# Fitting a helical minibinder to an Ig-like domain of MuSK

A phenylalanine on an exposed β-strand lay at the heart of this binding site, with side chains from two binder helices gathered around its ring. It belonged to the target, an Ig-like domain of rat muscle, skeletal receptor tyrosine protein kinase (MuSK).

Target sequence: ARILRAPESHNVTFGSFVTLRCTAIGMPVPTISWIENGNAVSSGSIQENVKDRVIDSRLQLFITKPGLYTCIATNKHGEKFSTAKAAATVS

Starting binder, 63 residues: SIERDTRFILNLLRGVLREMGFPEKYEKHSKEVRRLAKEAKTEEEFMAKAQAFMLAVYRKLAQ

Here is the predicted structure of the unmutated complex.
């Protein structure tokens, strides 16, 4: 599995809406998981679209505290993965 | 569209309330989000008011 588009870090004000995007390609199409500070994301909303061998995952957030978000693209065999990280910081 | 934006906001509202421990408050607050959507003339107006509303809800519940 290979990440085609990694999420971008954001520095936003308290209470901002942020969308983090992660796109991955693989054969068969990979799965995408989102991790917040080492745990499964609990408050965000995820929208995914699969077309051909590409999955596009978008994590929608309401930012009230800093967080480190990891996109994990995993092939169906589970043996190989790619990761990308983005920070949401509050100023 | 305002319709797509409304779905975006409602999904976030549900998740935020669940994380804070107040999932039962979704119905009440969702009505206000829908009212804002009905009254707004532009997407920008709706999104700004929805953000202000969600922040107000968050601050009240975080007390």

Nothing was tested at the bench, and all structures and effects on binding described here are computed predictions.

That central ring was the target's F17, which formed a hydrophobic surface with F14 and F62. From the binder's first helix, F8, I9 and L12 rested against F17, and V16 met F62. From its third helix, M47, Q51 and M54 also touched F17, while L55, Y58 and R59 lay against F14. At a more polar edge, the binder's R18 and E19 made hydrogen bonds to the target loop carrying S42 and S43.

## The third helix and the aromatic surface

Round 1 made the change M54V in the binder's third helix, and it was predicted to be very harmful. The methionine had lain across the target's F17 and F62, whereas the valine variant could not be placed on the target with confidence. Valine is shorter, branches close to the backbone and is less suited to a helix, so it probably could not bridge the rings as flexible methionine had.

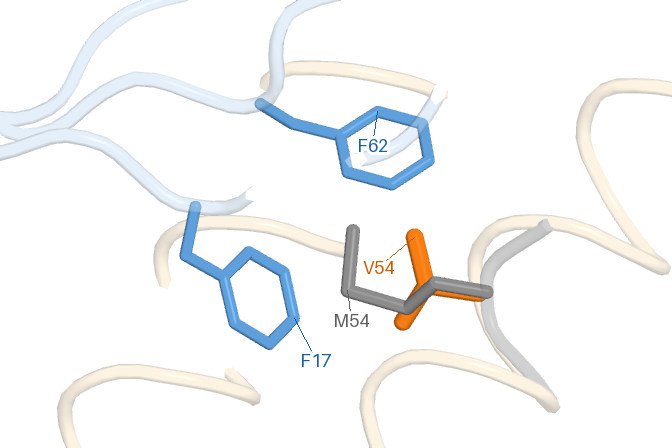
M54V, laid onto the earlier design's pose, with the old side chain in gray, the new one in orange and target residues F17 and F62 in blue. Each close-up shows one of several predicted models, with close polar atoms joined by dashes; the discussion ignores those that don't recur across predictions.

In round 2, Y58F was tried on the starting design, and the modelled interface deteriorated sharply. The tyrosine had touched the target's F14, F62 and T64; with phenylalanine, no dependable binding arrangement emerged. Only a hydroxyl group was removed. It may have suited the polar surroundings of T64, but no hydrogen bond was seen there, so the contacts did not explain a loss this large.

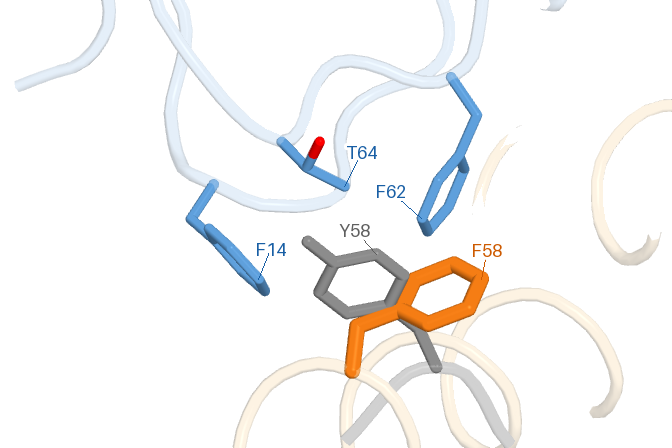
Y58F beside target residues F14, F62 and T64.

Round 3 combined E19Q in the first helix with Y58L and R59M in the third, a set predicted to be strongly harmful. The binder's E19 had hydrogen-bonded to the target's S42 and S43, and both Y58 and R59 had leaned on the target's F14. The variant's position on the target was uncertain. It gave up an aromatic ring and two charges at once, so no single change could be blamed.

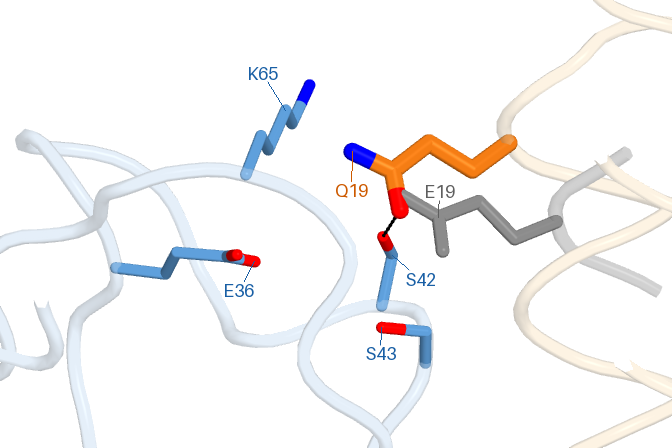
E19Q with target residues E36, S42, S43 and K65.

## The middle of the first helix

With N11D in round 4, the modelled interface improved. The asparagine had only grazed the target's S45, while the aspartate settled against it and formed a hydrogen bond. The binder's L12 also gained contact with the target's G44. A carboxylate is a good acceptor for a serine hydroxyl, which plausibly secured this edge of the interface. This variant became the best design so far.

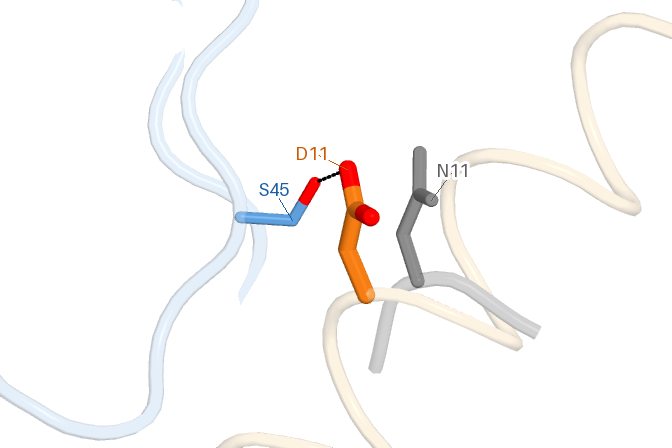
N11D next to the target's S45.

Round 5 added I9V and L12I in the first helix and E43S in the third, and together they were predicted to be helpful. Binder position 9 stayed against the target's F17. At position 12, isoleucine kept leucine's contacts with the target's F17, G44 and L61, and exchanged S45 for Q60 and F62. Binder position 43 had no lasting contact before or after. A better fit around the aromatic rings was a reasonable explanation, though this round alone could not divide the credit. All three changes were carried forward.

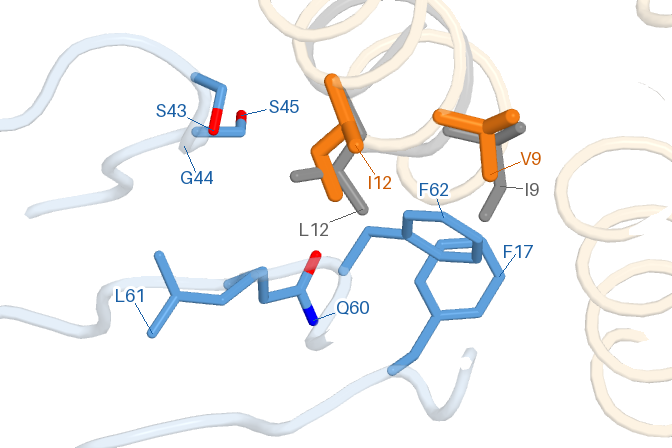
L12I and I9V among target residues including F17, G44, Q60, L61 and F62.

## Around the target's F14 and the serine loop

Round 6 brought G15L and E19D to the binder's first helix and L55F to its third. The modelled interface deteriorated greatly relative to the best design so far. The new leucine reached the target's S43 and G44, while aspartate, like the glutamate in this comparison, only skimmed S42 and S43. Phenylalanine kept leucine's contact with the target's F14. Elsewhere, the binder's D11 no longer nestled against the target's S45, and I12 lost the target's Q60 and L61. Added bulk may have shifted the first helix, and the set was dropped.

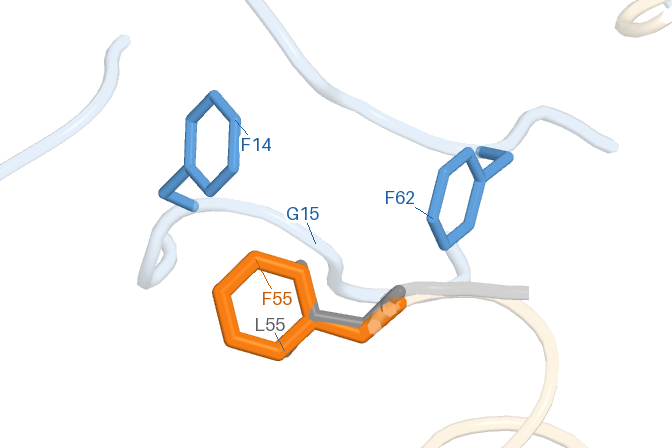
L55F with target residues F14, G15 and F62.

L55M, alone in round 7, was predicted to be highly harmful. Leucine had touched the target's F14, and methionine extended this to the target's G15 and F62. On the first helix, E19 gained contact with the target's S43, but D11 left the target's S45 for a hydrogen bond to Q47, and I12 lost the target's G44. The longer side chain seemed to gain local contacts at the expense of how the other helix sat.

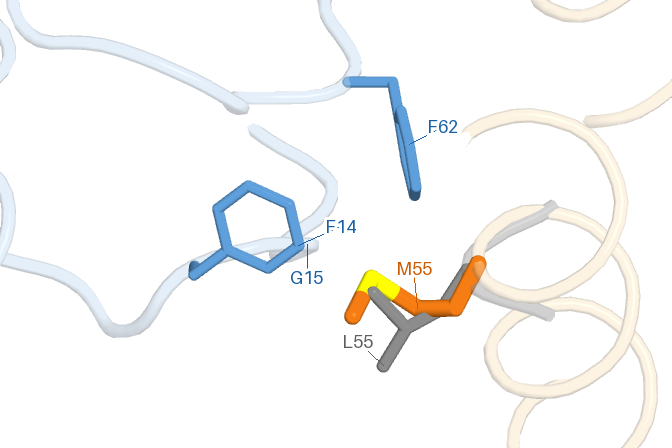
L55M near the target's F14, G15 and F62.

Round 8 repeated Y58F, now on the design from round 5, and the modelled interface deteriorated severely. Tyrosine had again rested on the target's F14, F62 and T64, and the phenylalanine variant again lacked a reliable placement. The same result in two backgrounds strengthened the inference that the hydroxyl mattered.

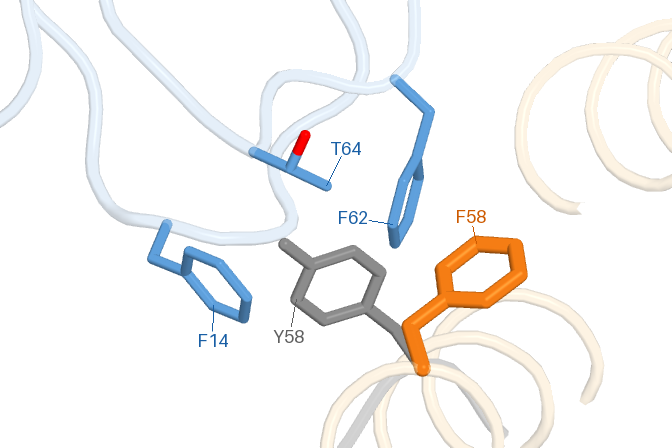
Y58F with the target's F14, F62 and T64.

Round 9 joined R4H, near the start of the first helix, with L55A and Y58H. The combination was predicted to be very harmful. Binder position 4 lost its faint contact with the target's Q47, and alanine at 55 scarcely reached the target's F14 and F62. Histidine at 58 still met the target's F14 and T64 but not F62, and the bond from the binder's D11 to the target's S45 disappeared. Smaller side chains probably left the aromatic surface poorly covered, although their separate effects were unknown.

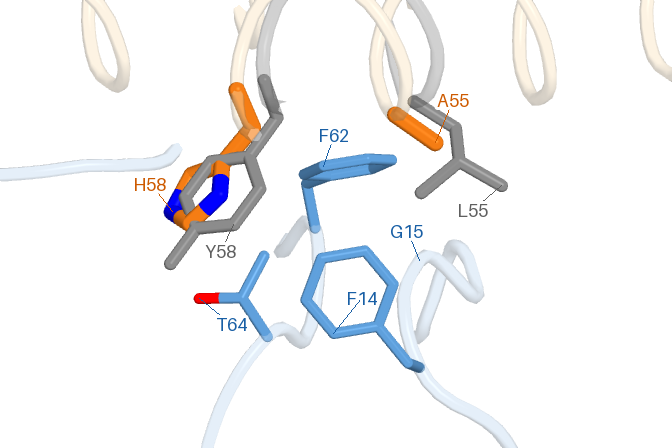
Y58H and L55A beside target residues F14, G15, F62 and T64.

## Along the first helix

In round 10, V9I restored the starting residue, and the modelled interface deteriorated. Either side chain touched the target's F17. With isoleucine, however, the binder's D11 lost the target's S45, I12 lost the target's G44, and E19 came near the like charge of the target's E36. The binder's L55 gained contact with the target's G15 and F62, which did not compensate. An extra methyl group apparently altered the seating of the helix. This isolated valine as the preferred residue of the two in this background, and it stayed.

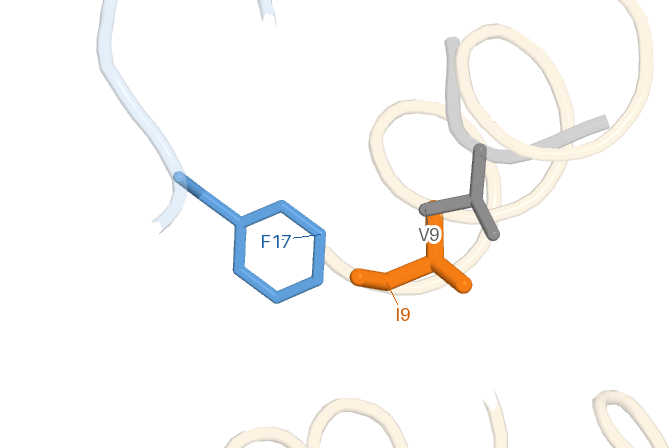
V9I against the target's F17.

Round 11 tested E19L, which was predicted to be harmful. Glutamate had only brushed the target's S42 and S43 in this comparison, and leucine made fuller contact with both. Leucine's side chain cannot hydrogen-bond, so it may have screened the serine hydroxyls from water without offering them a partner. Glutamate was retained.

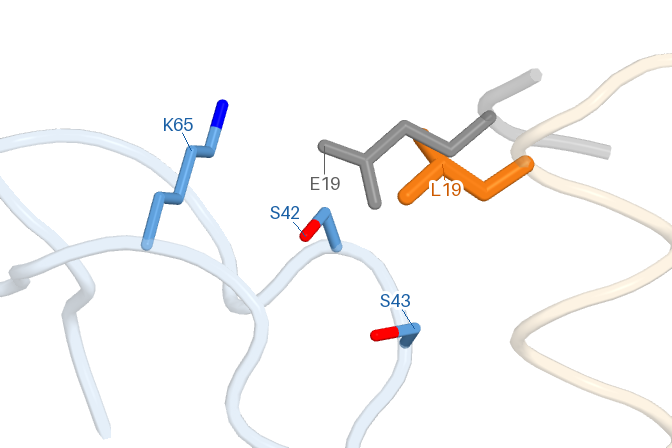
E19L with target residues S42, S43 and K65.

Round 12 introduced F8A, and the modelled interface improved greatly. The phenylalanine had rested on the target's Q60, whereas alanine made only glancing contact with S45, Q47 and Q60. One turn away, the binder's R4 now lay against the target's Q47 and formed a backbone hydrogen bond with it. The large ring may have been crowding this polar patch, so that removing it let the helix settle. Alanine also favors helix formation. The variant became the best design so far.

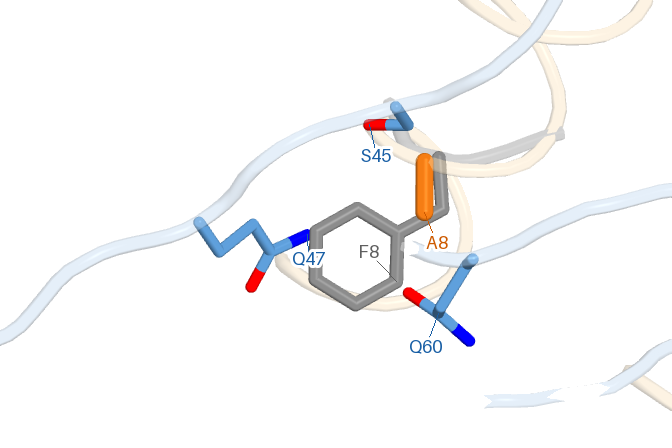
F8A near target residues S45, Q47 and Q60.

V16W, in round 13, was predicted to be severely harmful. Tryptophan touched the target's F62, as valine had, but the binder's Y58 lost contact with that ring. The backbone hydrogen bond between the binder's R4 and the target's Q47 also vanished. The space beside F62 was probably too small for an indole unless its neighbors moved.

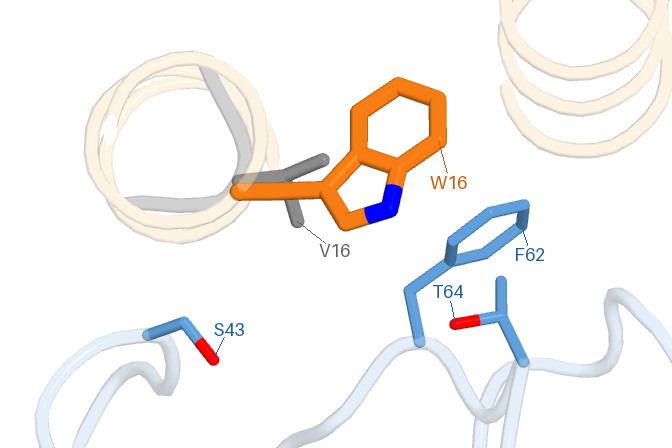
V16W beside the target's S43, F62 and T64.

## The rim and the strand carrying F17

Round 14 made the first-helix change R7K, which was predicted to be harmless but brought no clear gain. Arginine and lysine each made only marginal contact with the target's S45. Swapping one long, positive side chain for another at the rim presumably altered little, and the arginine was kept.

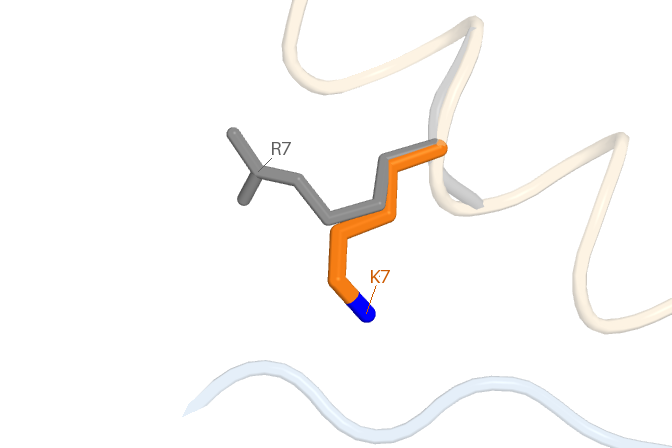
R7K, with no target residue close enough to be drawn.

Round 15 combined R7H and V16A in the first helix with Q51Y in the third, and the modelled interface deteriorated steeply. The binder's R7 had been peripheral, but V16 had covered the target's F62. Its Q51 had lain against the target's G15 and F17 while hydrogen-bonding to that glycine's backbone. No trustworthy arrangement was found for the variant. A gap at position 16 or a bulky ring in place of the glutamine could each have contributed, but the changes were not separated.

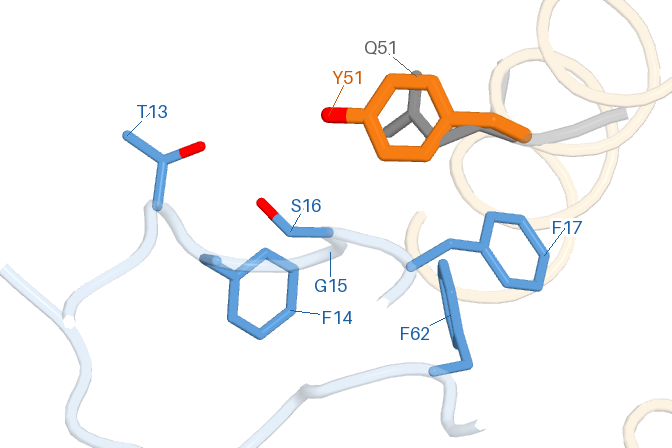
Q51Y with target residues T13 through F17 and F62.

In round 16, R4E left the modelled interface about as good as before. Glutamate kept none of arginine's contact with the target's Q47. The binder's V16 also lost touch with the target's F62, and E19 lost a hydrogen bond to the target's S43. The contacts did not explain why these losses cost so little. The result did suggest that the benefit of F8A had not depended mainly on the new contacts of R4. The change was not carried forward.

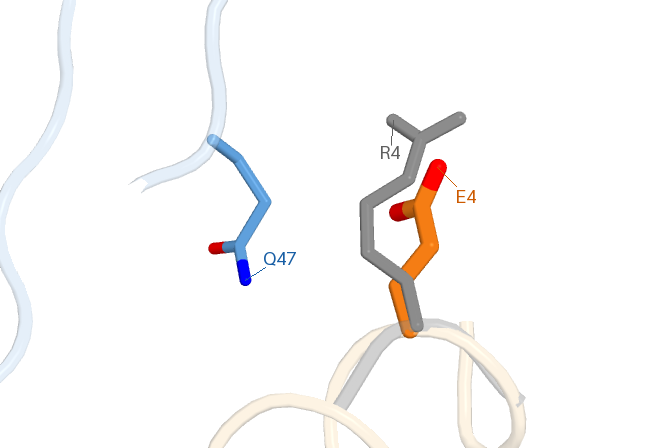
R4E next to the target's Q47.

## The whole interface

The best design overall came from round 12 and carried F8A, I9V, N11D, L12I and E43S. Its interface was predicted with confidence and was greatly improved over that of the starting design.

Final sequence: SIERDTRAVLDILRGVLREMGFPEKYEKHSKEVRRLAKEAKTSEEFMAKAQAFMLAVYRKLAQ

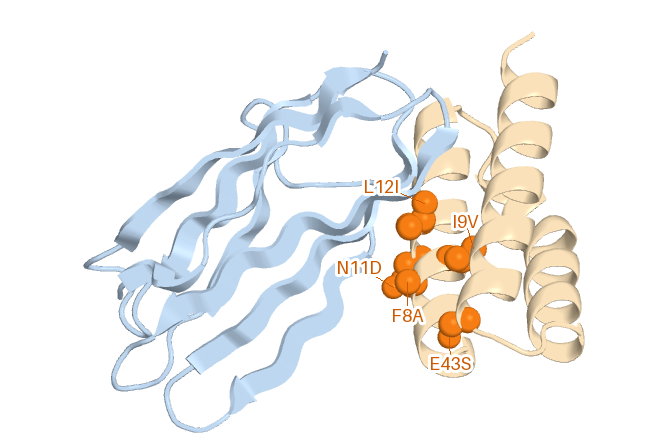
The final complex, with the target in pale blue, the binder in pale orange and the side chains that differ from the start as orange spheres.

The predictions favored a binder that covered the target's F14, F17 and F62 with closely fitted side chains. On the third helix, this meant a long, flexible methionine at 54, leucine at 55 and tyrosine, with its hydroxyl, at 58. The binder's M47 and Q51 completed that face, the glutamine bonding to the target's backbone, though neither was varied alone. On the first helix, the compact hydrophobic residues V9, I12 and V16 filled the space around the target's F17 and F62.

At the polar edge, the predictions favored a small residue at binder position 8 and an aspartate at 11 to bond with the target's S45. Glutamate was preferred to leucine at 19, where the final model showed a hydrogen bond to the target's S43 and a salt bridge to its K65. Binder positions 4 and 7 tolerated the single changes tried.

The changes to avoid, by these predictions, were shortening M54 to valine, removing the hydroxyl of Y58, placing large rings at 8 or 16, and lengthening the side chains at 9 or 55. Extra contact at one position was a poor trade when the rest of the binder lost its fit.